A minibinder against a bacterial UPF0102 protein, change by change

The starting design is a three-helix minibinder of 69 residues that lies against a mostly helical surface of its target, the bacterial UPF0102 protein SAMN05660297_00177. All structures and binding changes here are computed predictions, not measurements.

Target sequence: MNKKTGNYGEALSKKYLIDKGYFIIATNYRTKVGEIDIIAQKDDIVVFIEVKTRKNSTFGLPRESVNFKKQSTIYIIAQQYIQQKKLKNMSFRFDVIEVLLMRDQIQINHIENAF

Starting binder: QEEEEESESTRRLRRRVRRALRRFAREISEIGKEAQADEELDADEFVEEILGSPDYKELMELIDELEEQ

Here is the predicted structure of the unmutated complex.
Amino acid sequence: MNKKTGNYGEALSKKYLIDKGYFIIATNYRTKVGEIDIIAQKDDIVVFIEVKTRKNSTFGLPRESVNFKKQSTIYIIAQQYIQQKKLKNMSFRFDVIEVLLMRDQIQINHIENAF
Amino acid sequence: QEEEEESESTRRLRRRVRRALRRFAREISEIGKEAQADEELDADEFVEEILGSPDYKELMELIDELEEQ
Repeated sequence: MNKKTGNYGEALSKKYLIDKGYFIIATNYRTKVGEIDIIAQKDDIVVFIEVKTRKNSTFGLPRESVNFKKQSTIYIIAQQYIQQKKLKNMSFRFDVIEVLLMRDQIQINHIENAF
Repeated sequence: QEEEEESESTRRLRRRVRRALRRFAREISEIGKEAQADEELDADEFVEEILGSPDYKELMELIDELEEQ
């Protein structure tokens, strides 16, 4: 999967979140240990979001152990973010947004509390 | 389809990874609260402490093992 496809999936996810009432705090938030695709907020909940973009379901790639390593990375980055921004009295959530790009349609599956 | 491809040992390993990941997430959160309250660690030191912790190392070993199948 190339960078343009991932960027497009992230852009679609951002629009989806805005339409659902989220405020986008950051995109492509990078640190020494890795990156979080989207950080968003709705009410008192700050959400750290991994975006997974695929073309055609029949070409889905293997997988789930990579997600665990990425989850651990996201936990680290999120806590560093919380500490640096001195966030208090907030709830935190870790979501996945799956974006399936098909010839004639786009499917978005937002999985709250994914990890 | 995916359930047909997983052996029992792989399923047990996956459950171990999930448990280790939950422990790790809880530990990071507790360390972060303590660091924020006490101001003993800056953010870079916080990350270095986590990356060197036994829980992180155990988690990475289990993930590596799971990737080998």

The binder's Arg14, Val17, Arg18, Ile63 and Leu66 gather around target Phe68. Further along its first helix, Leu21, Phe24, Ala25 and Ile28 cover the target from Gln71 to Gln79, while its second helix meets target Ile76 and the glutamines beyond. Each candidate is made by changing binder residues in the template, the best design so far.

The first candidate changes Leu21 to Phe, Phe24 to Ile and Gln36 to Met. Leu21 touches target Gln71, Ser72 and Tyr75, Phe24 touches target Ser72 and Ile76, and Gln36 hydrogen-bonds to the backbone of target Leu87. With the template as the baseline, these changes sharply lower predicted affinity. The binder can no longer be placed reliably. Reshaping neighboring hydrophobic residues may spoil the fit, and methionine gives up the amide, but their effects cannot be separated.

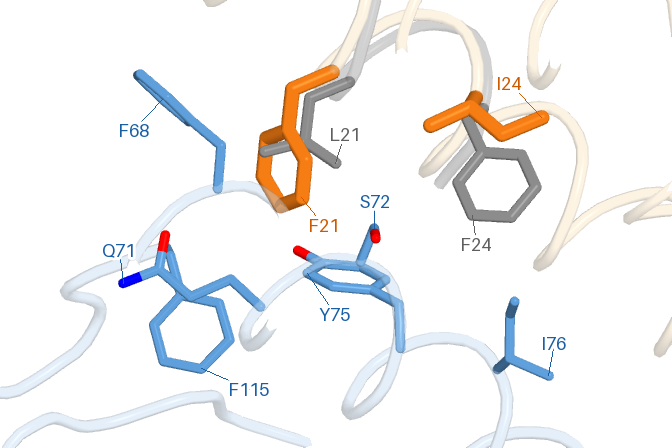
Leu21 to Phe and Phe24 to Ile, with old side chains gray, new ones orange, and target Phe68, Gln71, Ser72, Tyr75 and Ile76 blue. Each close-up shows one of several predicted models, with close polar atoms joined by dashes; the text follows the consensus of the predictions, so the two can differ.

The next change is Glu49 to Met, at a second-helix position with no consistent target contact. Predicted binding is about flat against the template. Methionine finds no steady partner either, which probably explains why losing the charge matters so little.

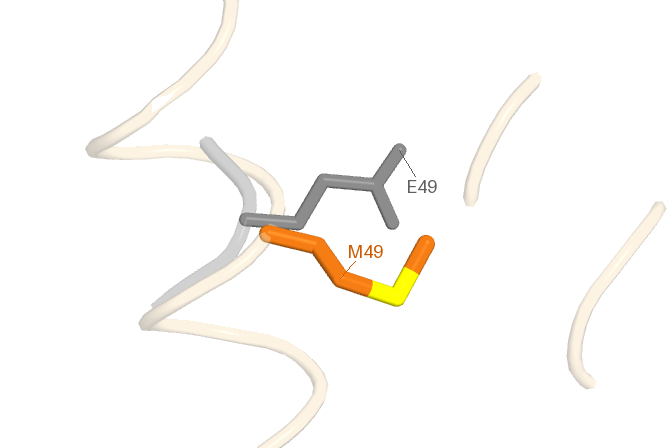
Glu49 to Met, with no target residue close enough to draw.

Val47 to Tyr enlarges a second-helix residue that rests against target Ile76 and Gln80. It leaves the predicted strength of the interaction about the same. Tyrosine keeps those contacts, reaches target Lys32 and Val33, and hydrogen-bonds to target Gln80. The added contacts bring no clear benefit, and the template keeps valine.

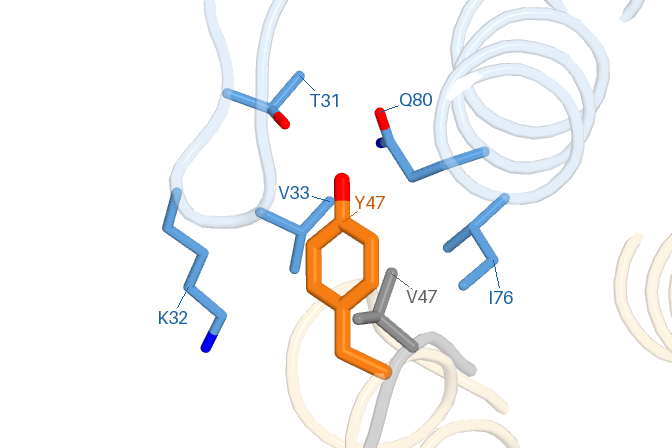
Val47 to Tyr beside target Lys32, Val33, Ile76 and Gln80.

Another candidate combines Arg18 to Ile, Lys33 to Glu and Met60 to Arg. Arg18 lies against target Phe68, Lys33 has no steady partner, and Met60, in the third helix, grazes target Lys69 and Ser72. Relative to the template, computed affinity falls steeply. Ile18 still meets target Phe68 and Glu33 brushes target Gln83, but Arg60 brings a positive charge close to target Lys69. Repulsion is a plausible contributor, though that change is not tested alone.

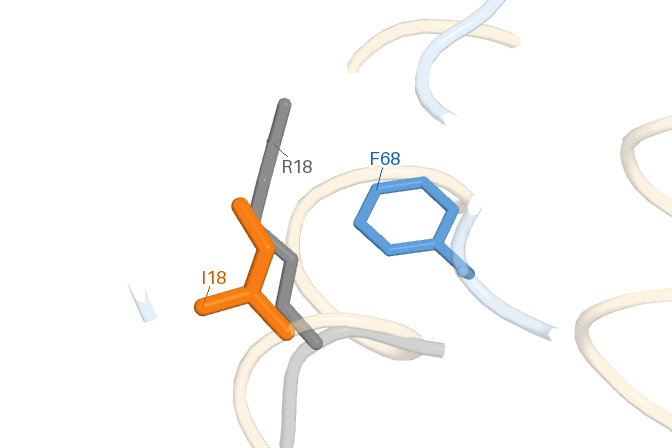
Arg18 to Ile beside target Phe68.

Val17 to Lys, Lys33 to Ser and Ala43 to Asn come together. Val17 touches target Phe68, Lys33 makes no regular contact, and Ala43 fits against target Gln80 and Gln84. Modelled binding is far down against the template, and the complex has no dependable arrangement. A charge beside the aromatic ring may be costly, as may a larger side chain in alanine's space.

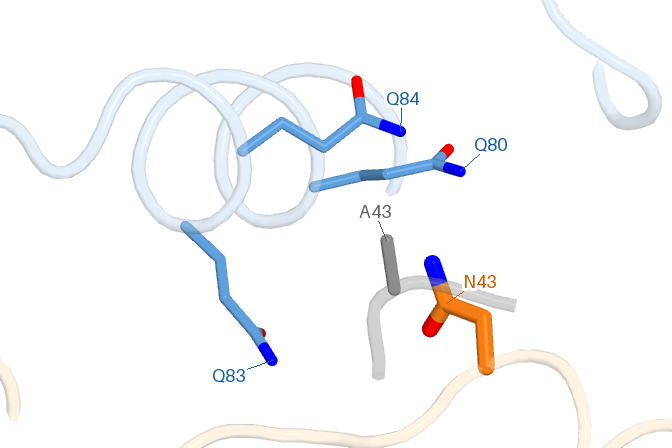
Ala43 to Asn, overlaid on the template's pose, with target Gln80, Gln83 and Gln84.

Asp55 to Glu lengthens a third-helix residue that has no lasting contact with the target. The predicted interaction is essentially unchanged. Glutamate keeps the charge and also stays out of the interface, so the target presumably meets the same surface.

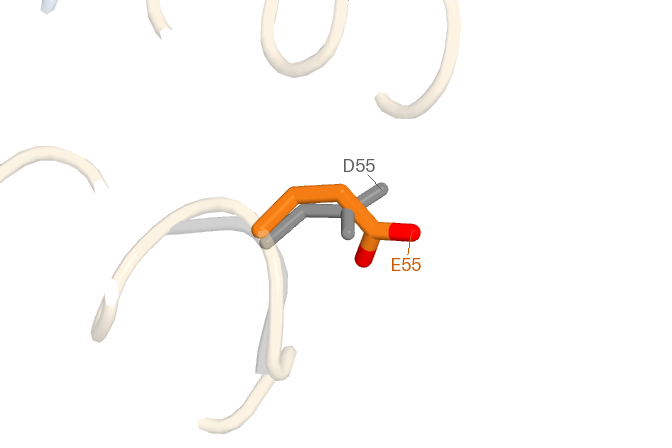
Asp55 to Glu, with no target residue within drawing distance.

Gln36 to Arg replaces the first-helix residue that hydrogen-bonds to the backbone of target Leu87. Expected affinity stays near the template's baseline. Arginine loses that bond and leans against target Gln83, which suggests that the bond is dispensable here or that the new contact makes up for it.

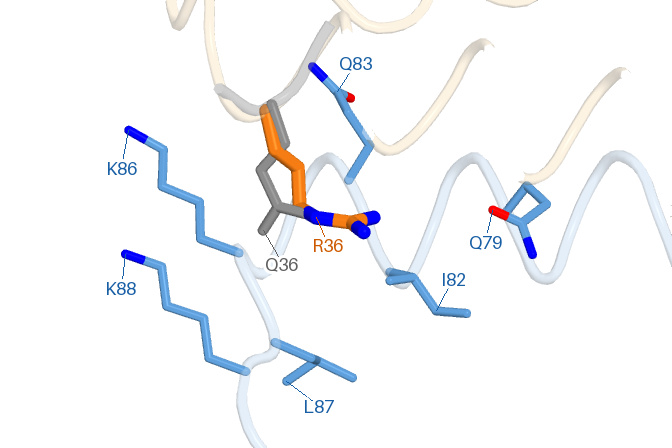
Gln36 to Arg near target Ile82, Gln83, Lys86, Leu87 and Lys88.

Ile28 to Leu moves the branch point of a side chain touching target Tyr75 and Gln79. Computed binding is roughly level with the template. Leucine meets target Tyr75 and Ile76, and binder Gln36 gains contact with target Gln83. A hydrophobic residue of equal size seems to serve equally well.

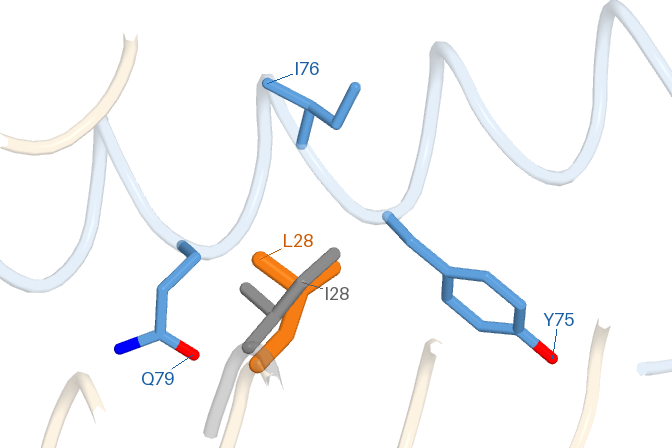
Ile28 to Leu with target Tyr75, Ile76 and Gln79.

The next candidate carries Leu21 to Asp, Phe24 to Trp and Ala35 to Gly. Leu21 and Phe24 together cover target Gln71, Ser72, Tyr75 and Ile76, while Ala35 only skims target Gln83. The combination greatly weakens the predicted interaction, and no convincing placement emerges. Any of the changes could contribute: aspartate is costly to bury, tryptophan needs more room, and glycine tends to loosen a helix.

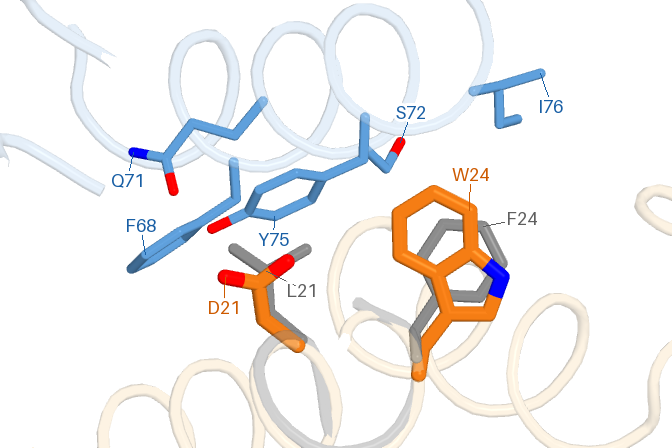
Leu21 to Asp and Phe24 to Trp, overlaid on the template's pose, with target Gln71, Ser72, Tyr75 and Ile76.

Phe24 to Val, Ile28 to Ser and Asp44 to Glu follow. Phe24 contacts target Ser72 and Ile76, Ile28 contacts target Tyr75 and Gln79, and Asp44 lightly touches target Lys32 and Gln80. Compared with the template, predicted affinity is much lower, and the binder's position becomes uncertain. Shrinking side chains on adjacent helical turns may remove too much hydrophobic surface at once.

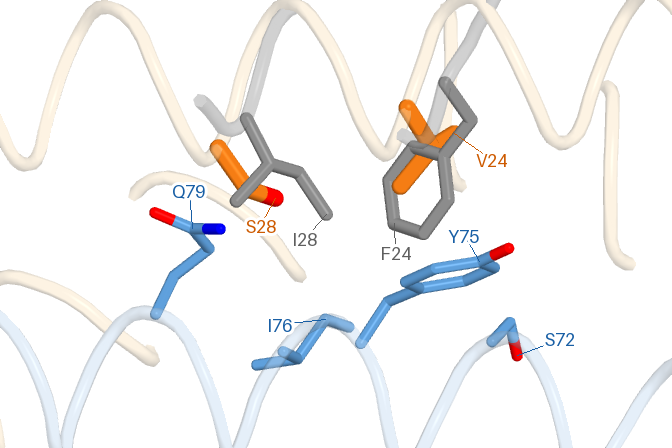
Phe24 to Val and Ile28 to Ser with target Ser72, Tyr75, Ile76 and Gln79.

Ile28 to Tyr is tried with Leu66 to Phe and Glu67 to Arg. Ile28 sits against target Tyr75 and Gln79, Leu66 meets target Phe68, and Glu67 has no steady contact. Modelled binding is far below the template's, with no trustworthy pose to inspect. The larger rings may crowd spaces that suit slimmer side chains.

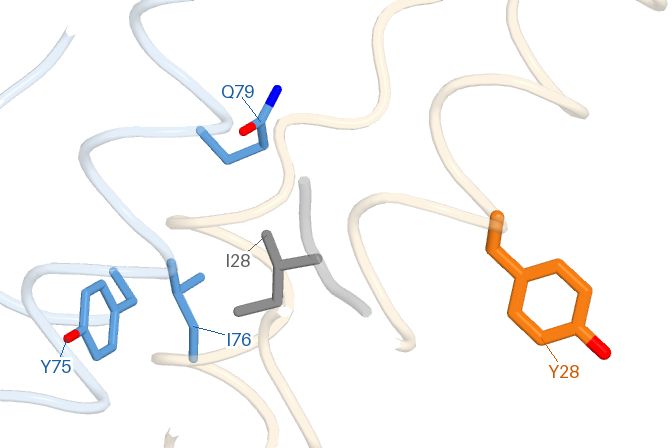
Ile28 to Tyr, overlaid on the template's pose, with target Tyr75, Ile76 and Gln79.

Phe46 to Thr replaces a second-helix ring that lies across target Gln79, Gln80 and Gln83. This strengthens the predicted interaction, and the candidate replaces the starting design as the template. Thr46 touches and hydrogen-bonds to target Gln83. Binder Ala43 now reaches that glutamine too, and binder Asp44 gains a hydrogen bond to target Gln80. A small hydroxyl-bearing residue probably suits these amides better than a bulky ring, and may let its neighbors approach.

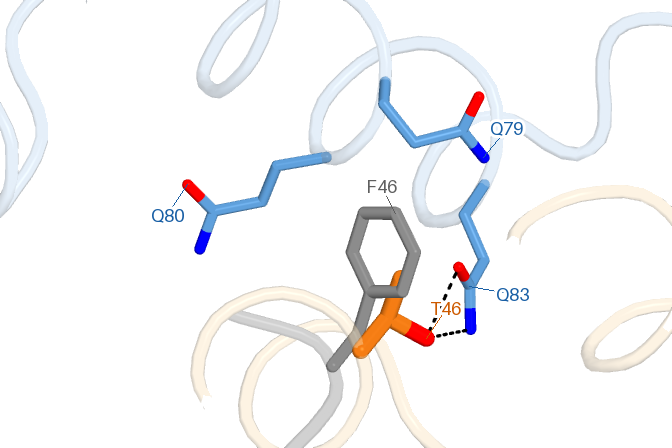
Phe46 to Thr with target Gln79, Gln80 and Gln83.

Next come Arg14 to Phe, Asp44 to Leu and Leu66 to Glu. Arg14 and Leu66 both touch target Phe68, and Asp44 hydrogen-bonds to target Gln80. With the new template as the baseline, expected affinity drops heavily, and the binder has no well-defined position. Leucine's side chain cannot form hydrogen bonds, and glutamate puts a charge at a hydrophobic contact, but these are only possible causes.

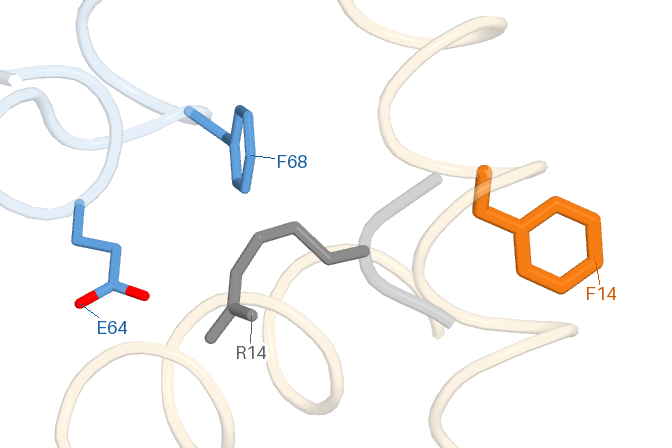
Arg14 to Phe, overlaid on the template's pose, with target Glu64 and Phe68.

Another candidate makes the changes Ile28 to Ala, Leu41 to Val and Ile50 to Met. In this template Ile28 touches target Tyr75, Ile76 and Gln79, the backbone of loop residue Leu41 hydrogen-bonds to target Gln83, and Ile50 meets target Ile76. Predicted binding is up against the template, and all three changes are carried forward.

Ala28 only grazes target Gln79, while Met50 reaches both target Ile76 and Gln79. Val41 keeps the backbone bond. Binder Gln36 adds a hydrogen bond to the backbone of target Ile82 and a contact with target Gln83, although binder Ala43 and Asp44 lose the contacts they gained with Thr46. Flexible methionine may fill room that alanine frees, but no single change can be credited.

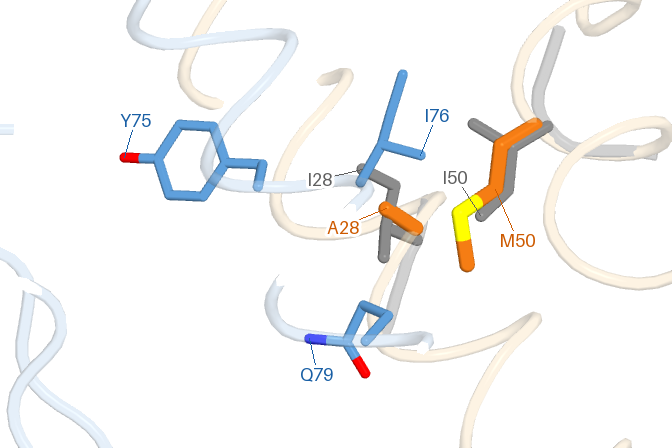
Ile50 to Met and Ile28 to Ala with target Tyr75, Ile76 and Gln79.

Ala25 to Met is combined with Gln36 to Ile and Ala43 to Pro. Ala25 touches target Tyr75, Gln36 meets target Gln83 and bonds to the target backbone at Ile82 and Leu87, and Ala43 touches target Gln80 and Gln84. The modelled interaction is about as strong as before, so the template stays. Ile36 loses the hydrogen bonds but still meets target Gln83. Met25 and Pro43 keep the old contacts and add backbone hydrogen bonds with target Tyr75 and Gln80 respectively, and Pro43 also reaches target Gln83. Target Tyr75 trades binder Leu21 for Ala28, and binder Asp44 regains its bond to target Gln80. Gains and losses may simply cancel.

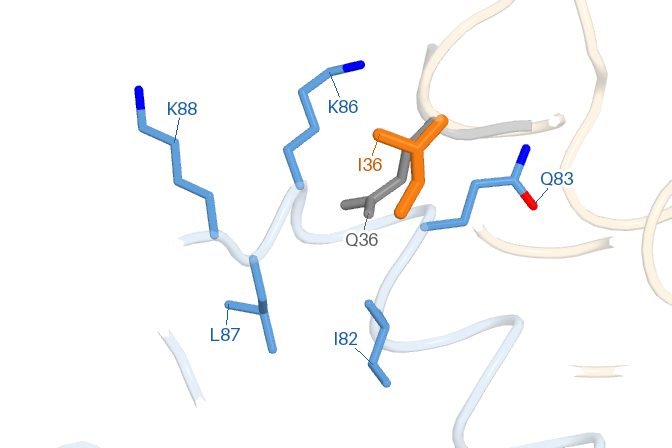
Gln36 to Ile near target Ile82, Gln83, Lys86, Leu87 and Lys88.

Ala25 to Val, Ala28 to Asp and Leu66 to Trp form the next candidate. Ala25 rests on target Tyr75, Ala28 brushes target Gln79, and Leu66 meets target Phe68. Computed binding is far down against the template, and no reliable complex is predicted. Aspartate may be poorly solvated near the hydrophobic patch, and tryptophan may be too large for its site.

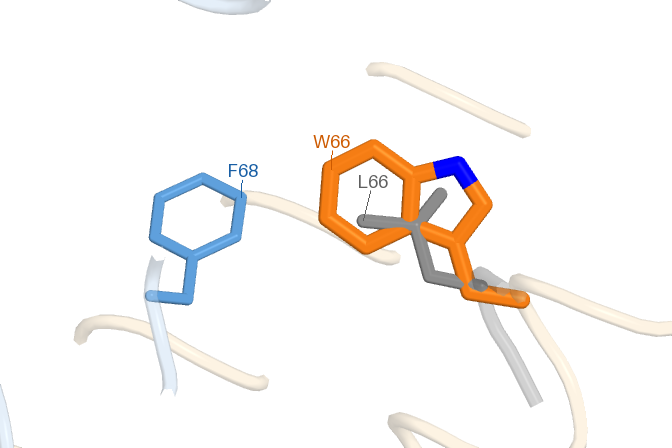
Leu66 to Trp, overlaid on the template's pose, beside target Phe68.

The best design overall carries Ile28 to Ala, Leu41 to Val, Phe46 to Thr and Ile50 to Met. It is predicted to bind far better than the start, with a confidently modelled interface.

Final binder: QEEEEESESTRRLRRRVRRALRRFAREASEIGKEAQADEEVDADETVEEMLGSPDYKELMELIDELEEQ

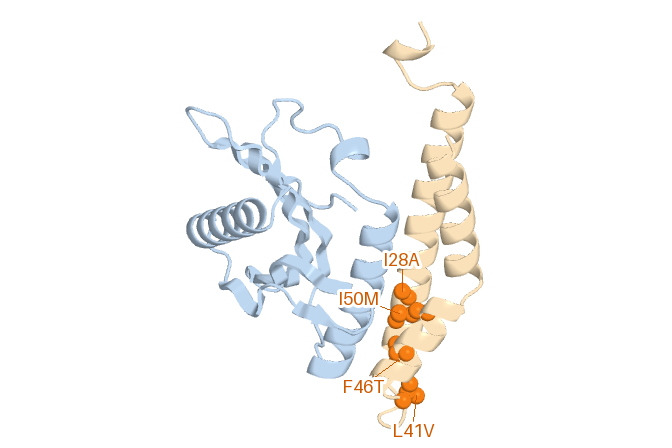
The final complex, with the target pale blue, the binder pale orange, and side chains that differ from the start as orange spheres.

The predictions favor a binder that surrounds target Phe68 with Val17, Ile63, Leu66 and the long side chains of Arg14 and Arg18. They also favor hydrophobic cover for target Tyr75 and Ile76, supplied by binder Leu21, Phe24, Ala25, Val47, Met50, Leu51 and Tyr56. Binder position 28 accepts isoleucine or leucine, or alanine in the company of Val41 and Met50.

Against the target's glutamines, the preference is for small residues and hydrogen bonds: binder Ala43 sits by target Gln80 and Gln84, while Thr46 and the backbone of Val41 bond to target Gln83. Thr46 is the only gain traced to a single change. Binder Asp44 forms a salt bridge with target Lys32, and binder Gln36 bonds to the target backbone, though it appears replaceable.

The changes to avoid are less certain, because every large predicted loss involves several at once. The likely hazards on the binder are new charges at positions 17, 21, 28 and 66, aromatic bulk at 21, 28 and 66, replacement of Phe24, and a positive charge at position 60 beside target Lys69.